Nanobody design against a Bacillales GNAT family acetyltransferase

Target acetyltransferase sequence: MEIYFSPEIINPESQILNVVDQNQKAVGYLAIIFTEKKAYVYGHLEDEGVREDFKDLITPYLQGIAKSKTNLELYSYIATGGKN

Starting nanobody (VHH) sequence: QVQLQESGGGLVQPGGSLRLSCAASGFTFSNSDMYWVRQAPEKGLEWVSTIRSGGGSTYYKDSVKGRFTVSRDNAKNTLYLQMNSLKPEDAAQYYCAKNEDDNYIPIGNPYALDYRGQGTQVTVSS

The two are predicted to dock like this:
């Protein structure tokens, strides 16, 4: 399944990135809160069926974040709405 | 109970190669994403590589990309790390690791991993 970021909010302290399919239907989102030395990442899935594609989409994005800030600790969690 | 046993470490010259193995038991190996992490003396734990349970997707820390290859044999419940073109900065205790479930991505915080083995030492003489 092909899925893509559709940014909603991008600020220095926080990001909300919608995740959509090729028809622009929402399949989840990524929310990130930055503090001085930490990034708290929450992934939300509408359905477990997209978990593999979701992880593949966000992994290189999170690698980029981890490289961009010295000694940044990145805490992540992925949940499925209503099913988990 | 989850058990992870690393092996294959040793002393190697710069530019040399080593192949690490991790024997896994106590869980359904084929359903688990697996990770390699490492720790050099007086340094923090560092994520090295990820291999997904499905599809075979692999990810690497930038400094090892092109030199290290992670692989798995689900029939043998074994994870591997082929390390080529070794450098002195690769010297560390290497651990295989996993989470209880697939809810975490340990890039940037390998201390959040639920399980790791005792490790195997890689030493690179310079």
């Amino acid at each position: 399944m092909e899925i893509y970021f559709s940014p909603e909010i991008i600020n220095p302290e926080s990001q909300i990135l919608n995740v959509v399919d090729q028809n622009q239907k929402a399949v989840g989102y990524l929310a990130i809160i930055f503090t001085e030395k930490k990034a708290y990442v929450y992934g939300h899935l509408e359905d477990e069926g997209v978990r593999e594609d979701f992880k593949d989409l966000i992994t290189p994005y999170l690698q980029g974040i981890a490289k961009s800030k010295t000694n940044l600790e990145l805490y992540s969690y992925i949940a499925t709405g209503g099913k988990n | 109970q989850v058990q992870l046993q690393e092996s294959g470490g040793g002393l190697v010259q710069p530019g040399g190669s080593l192949r690490l193995s991790c024997a896994a038991s106590g869980f359904t190996f084929s359903n688990s994403d697996m990770y390699w992490v490492r720790q050099a003396p007086e340094k923090g734990l560092e994520w090295v590589s990820t291999i997904r349970s499905g599809g075979g997707s692999t990810y690497y820390k930038d400094s090892v990309k092109g030199r290290f290859t992670v692989s798995r044999d689900n029939a043998k419940n074994t994870l591997y790390l082929q390390m080529n073109s070794l450098k002195p900065e690769d010297a560390a205790q290497y651990y295989c690791a996993k989470n209880e479930d697939d809810n975490y991505i340990p890039i940037g915080n390998p201390y959040a991993l639920d399980y790791r083995g005792q490790g195997t030492q890689v030493t690179v003489s310079s």

The target site combined a helix, bearing charged R51, E52, K55 and D56 and hydrophobic I58 and L62, with a strand spanning E73 to I78. Initially, the binder's CDR1 and CDR2 loops met the helix, while CDR3 reached both helix and strand. Numbering is sequential along each chain, and residues are the binder's unless labelled as the target's. All structures and outcomes were computed, and none was confirmed by experiment.

Variant 1. D33E+R52K+N103D scored far below the starting design. D33 in CDR1 had formed a salt bridge with target K55, R52 in CDR2 had paired with target E52 and D56, and N103 in CDR3 had hydrogen-bonded to target R51. Although 33 and 52 kept their charges, no reliable complex emerged, and no single change could be blamed.

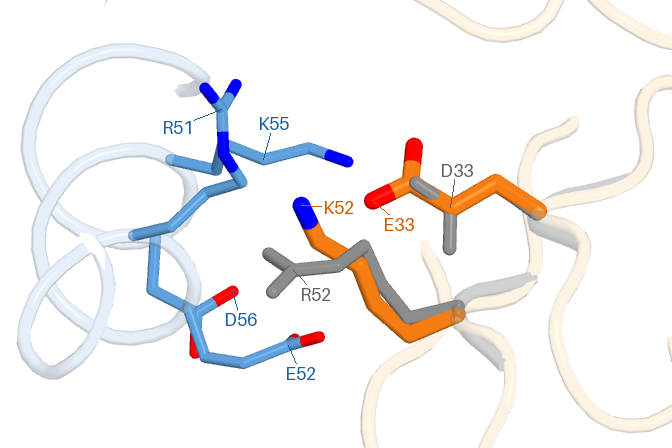
R52K+D33E overlaid on the earlier pose, with old side chains gray, new ones orange and target R51, E52, K55 and D56 blue. Dashes in these pictures mark polar contacts in a single prediction; the description keeps to bonds found in a majority of the models.

Variant 2. I105L strengthened predicted binding and became the running best. In CDR3, I105 had rested against target I58, L62 and I78, whereas leucine only grazed target S76. The binder shifted, letting Y104 lie against target K55 and I58 and hydrogen-bond to target T59. The benefit may have come from this rearrangement.

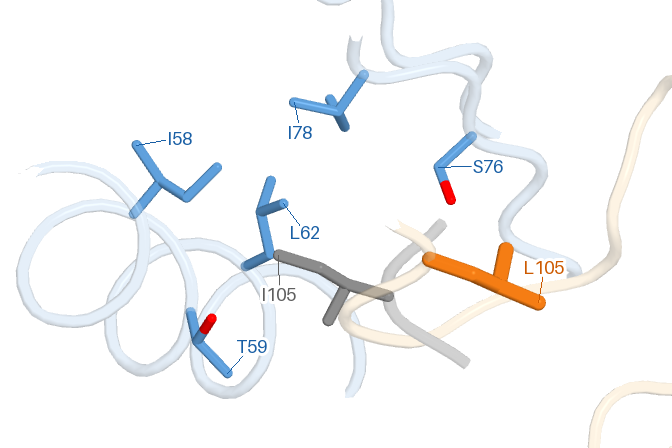
I105L beside target I58, T59, L62, S76 and I78.

Variant 3. With D33A+R52G+L105R, the modelled interaction got much weaker. The side chains that formed salt bridges with target E52, K55 and D56 were gone, and a charge replaced the leucine near the strand. The binder could not be placed with confidence, and any of the three changes might have contributed.

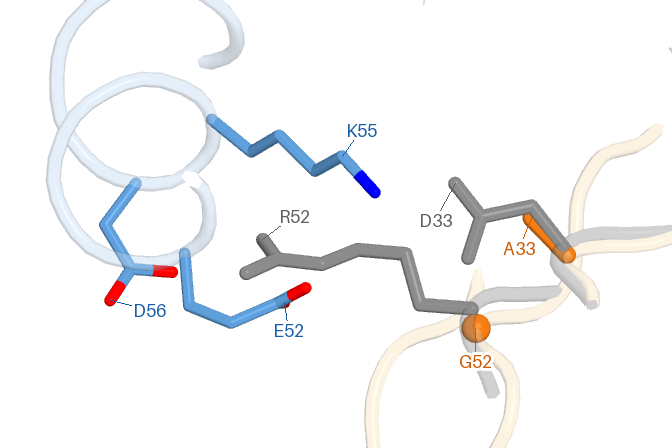
R52G+D33A overlaid on the earlier pose, near target E52, K55 and D56.

Variant 4. R52Y scored about level with the running best and was not kept. Tyrosine stayed against target K55 but exchanged the salt bridges to target E52 and D56 for a hydrogen bond to target T59. As the binder moved, S57 bonded to target D56 and Y104 left target K55 and I58, so gains and losses plausibly cancelled.

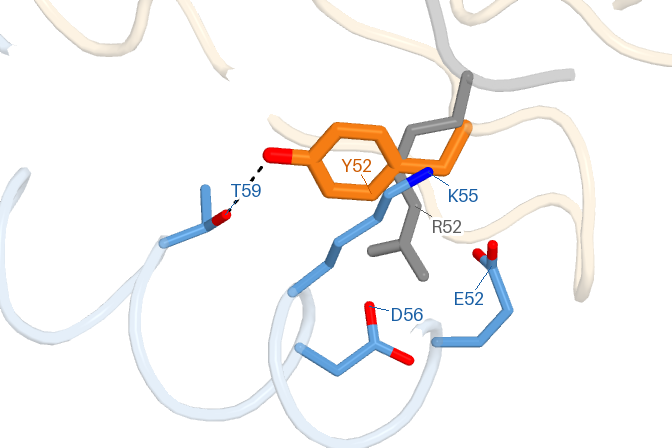
R52Y among target E52, K55, D56 and T59.

Variant 5. Predicted binding was far weaker with P106F. This CDR3 proline had nestled against target T59, L62 and I78, between helix and strand. Phenylalanine gave no dependable pose, perhaps because the loop needed proline's compact, rigid ring.

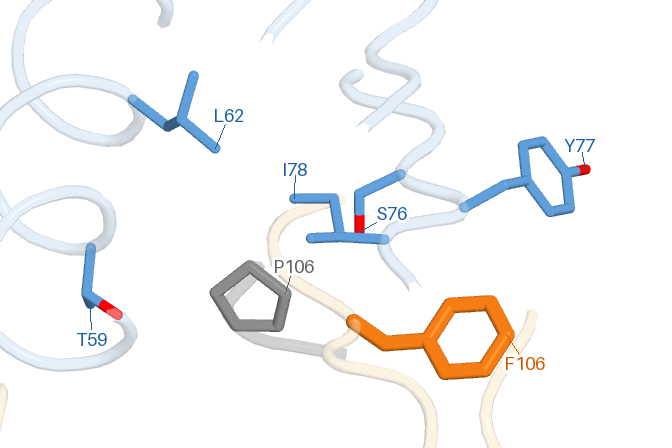
P106F near target T59, L62 and I78.

Variant 6. G108F scored far below the running best. The CDR3 glycine had only brushed target L74 and S76, while phenylalanine pressed against target L62, Q63 and L74. However, the binder shifted and Y104 lost its contacts with target K55, I58 and T59, suggesting that the added bulk displaced something more useful.

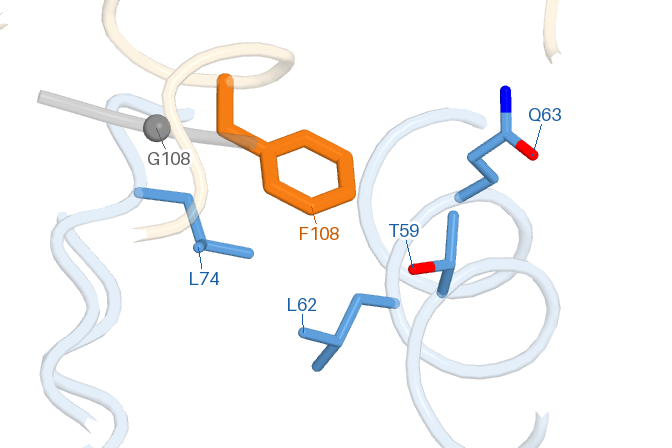
G108F beside target T59, L62, Q63 and L74.

Variant 7. P106T made the modelled interaction much weaker. No trustworthy pose remained to show whether threonine could replace proline against target T59, L62 and I78. Since a small polar residue failed as a large aromatic one had, proline's restraint on the backbone probably mattered.

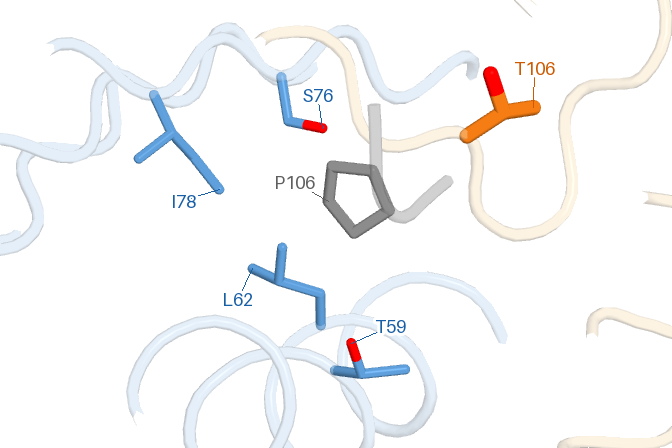
P106T near target T59, L62, S76 and I78.

Variant 8. Y59F+D102S+L105Y weakened predicted binding. F59 in CDR2 kept contact with target T59 and added target Q63, while the backbone hydrogen bond at CDR3 position 102 moved from target T80 to G81. Y105 bonded to the strand and took over Y104's contacts with target K55, I58 and T59, so part of its apparent gain was only an exchange.

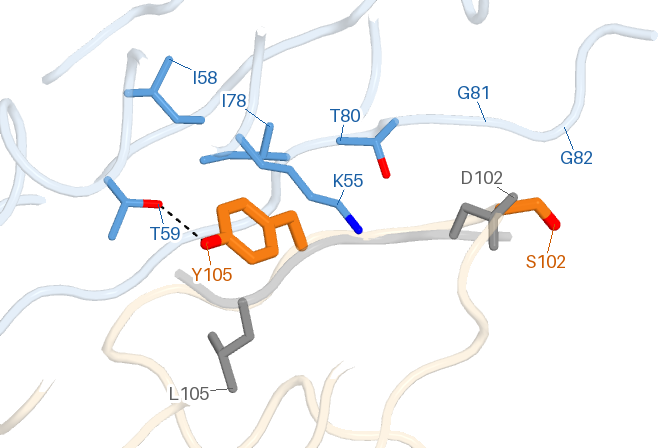
D102S+L105Y with target K55, I58, T59, I78, T80 and G81.

Variant 9. L105P+G108Y+Y111G scored below the running best. Y108 reached target L62 and L74, but neither P105 nor G111 held a lasting contact. Y111 in CDR3 had lain against target Y40, Y42, Y75, S76 and Y77. Losing that largely aromatic patch may have hurt, though its effect was not isolated.

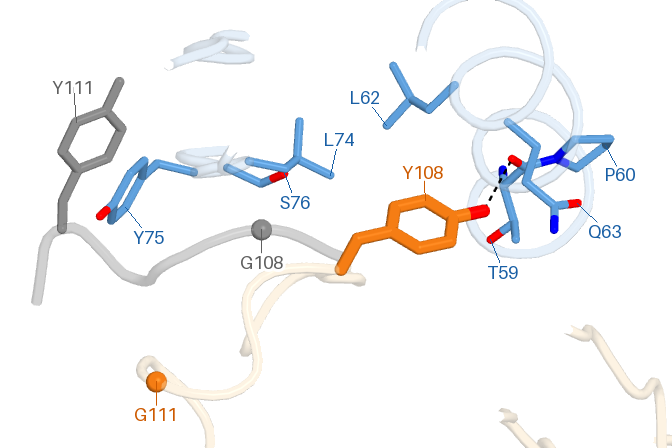
G108Y+Y111G with target L62, Q63, L74, Y75 and S76.

Variant 10. N109W left predicted binding far weaker. N109 in CDR3 had sat against target Y75 and made backbone hydrogen bonds with target L74 and S76. Tryptophan yielded no reliable complex, possibly because its bulk obstructed the close approach that backbone pairing requires.

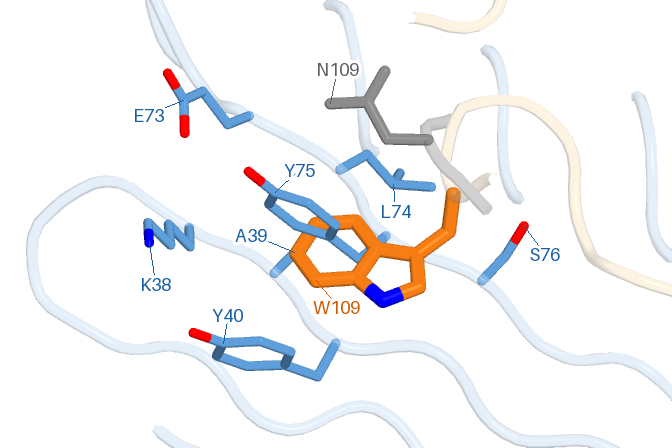
N109W overlaid on the earlier pose, near target Y40, L74, Y75 and S76.

Variant 11. R52Y+E100R+Y111D scored far above the running best and replaced it, carrying I105L along. Y52 again traded salt bridges for a hydrogen bond to target T59. In CDR3, D111 gave up the aromatic patch, and position 100 had no stable contact before or after. The binder resettled: Y104 left the helix, S57 bonded to target D56, and N103 bonded to target R51 and I78. Because R52Y alone had been neutral, the gain apparently needed at least one other change, perhaps acting through loop shape or charge.

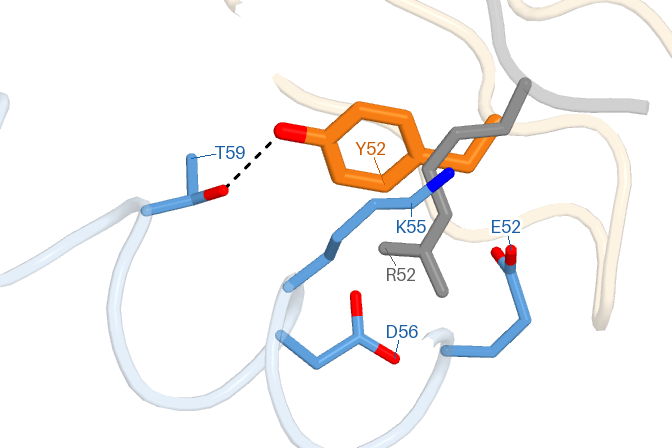
R52Y beside target E52, K55, D56 and T59.

Variant 12. D33Y scored far below the new running best. Aspartate had paired with target K55 despite the like charge of target E52 nearby. Tyrosine removed both attraction and repulsion and left the pose uncertain, suggesting that the salt bridge, or a small side chain, mattered more.

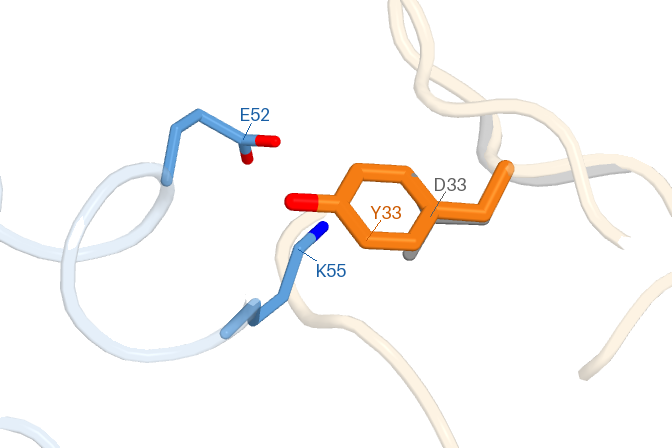
D33Y overlaid on the earlier pose, near target E52 and K55.

Variant 13. The modelled interaction got much weaker with Y52F+N103S+L105I. F52 still touched target K55 but lacked the hydroxyl that had bonded to target T59. S103 lost the bonds to target R51 and I78, and I105 met target Y77 instead of S76 and I78. The combined loss of hydrogen bonds was a plausible cause.

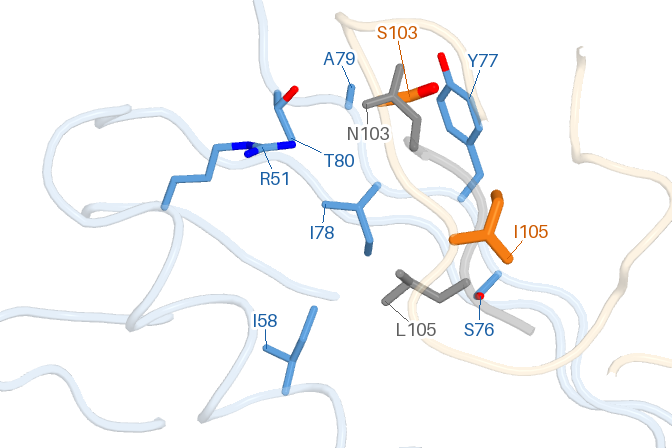
N103S+L105I with target R51, S76, Y77 and I78.

Variant 14. Y52W+S53L+G54D, all in CDR2, greatly weakened predicted binding. W52 bonded to target D56 instead of T59, and L53, like the serine, hardly reached the target. G54's backbone bond to target E52 gave way to an aspartate near that same acid, which probably repelled it. Position 105 also lost its strand contacts as the binder moved.

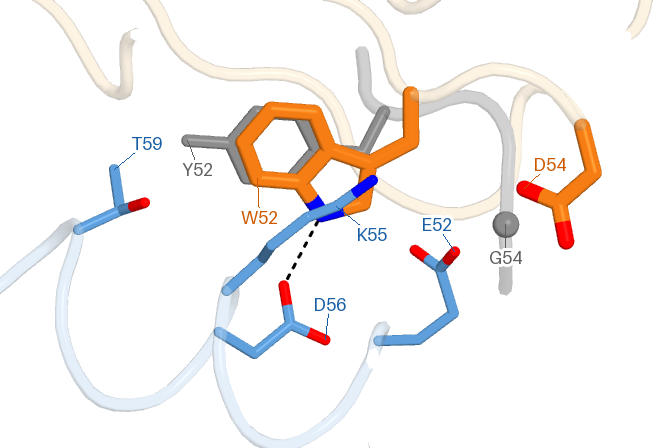
Y52W+G54D among target E52, K55, D56 and T59.

Variant 15. Y52I scored far below the running best. Isoleucine remained against target K55 but could not hydrogen-bond to target T59. The accompanying shift broke L105's backbone bond to target S76 and brought framework K65 near the like-charged target K67. Tyrosine's reach and hydroxyl may therefore have helped position the whole binder.

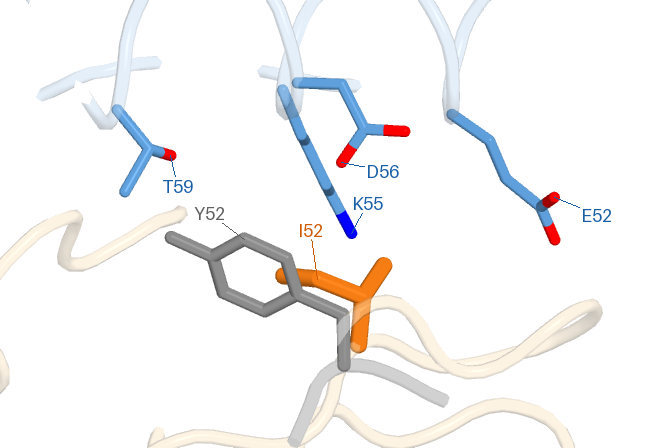
Y52I beside target E52, K55, D56 and T59.

Variant 16. With D102G, predicted binding was much weaker. Aspartate had only skimmed target R51. Glycine gained a backbone bond to target T80, but N103 lost target R51 and Y77, and L105 lost its bond to target S76. A more flexible backbone may have let CDR3 slip along the strand.

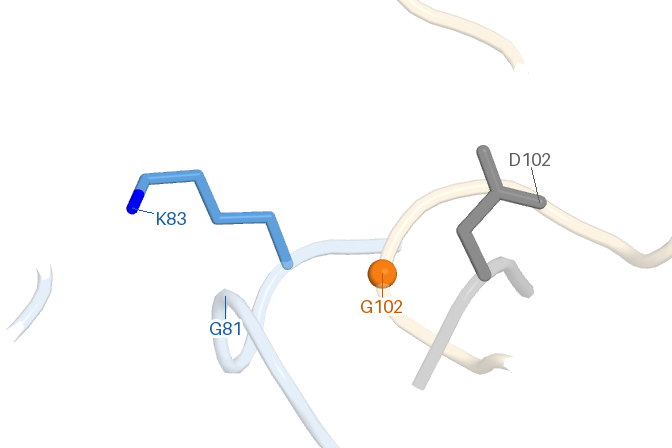
D102G near target G81 and K83, with the old binder overlaid on the new pose.

Variant 17. L105I, a return to the starting residue, scored below the running best. Leucine had contacted target S76 and I78. Isoleucine also reached target F54, K55 and T80 and bonded to the backbone of target I78, but N103 lost that same bond along with its contacts to target R51 and Y77. More contact at 105 seemed to come at a neighbour's expense.

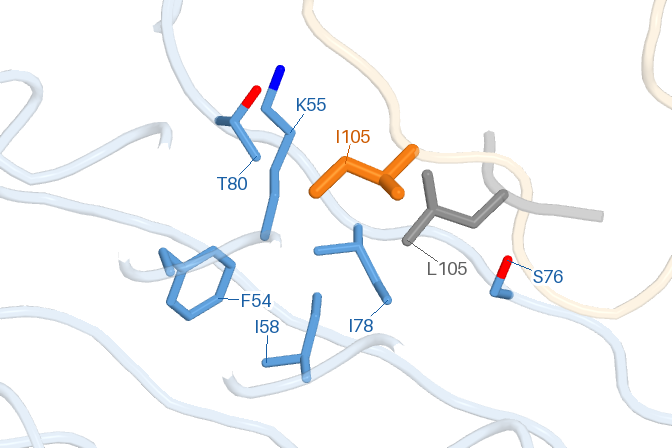
L105I among target F54, K55, I58, S76, I78 and T80.

The best design was variant 11, carrying R52Y+E100R+I105L+Y111D. It scored far above the start, and its interface was predicted with confidence.

Final sequence: QVQLQESGGGLVQPGGSLRLSCAASGFTFSNSDMYWVRQAPEKGLEWVSTIYSGGGSTYYKDSVKGRFTVSRDNAKNTLYLQMNSLKPEDAAQYYCAKNRDDNYLPIGNPDALDYRGQGTQVTVSS

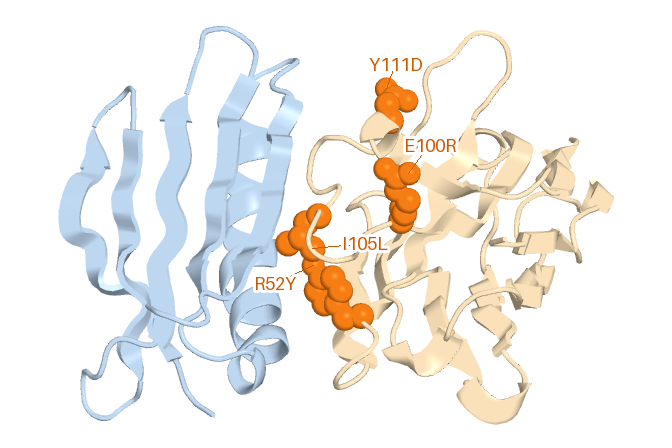
The final complex, with the target pale blue, the binder pale orange and side chains that differ from the start as orange spheres.

Along the target helix, the predictions favored a short acid at binder position 33 for target K55 and, in the final setting, tyrosine at 52 to span target K55 and T59. G54, S57 and Y59 supplied hydrogen bonds to target E52 and D56, I107 covered target L62, and framework D62 paired with target K67.

Along the strand, they favored a CDR3 able to bond to the target backbone, with asparagine at 103 and 109 and leucine at 105. D102, P106 and G108 appeared to support its shape, and R100 and D111 were favored together with Y52 despite making no lasting contact. The predictions argued against bulk at 33, 108 or 109, replacing P106, glycine at 102, and extra contacts that pulled neighbouring residues off the target.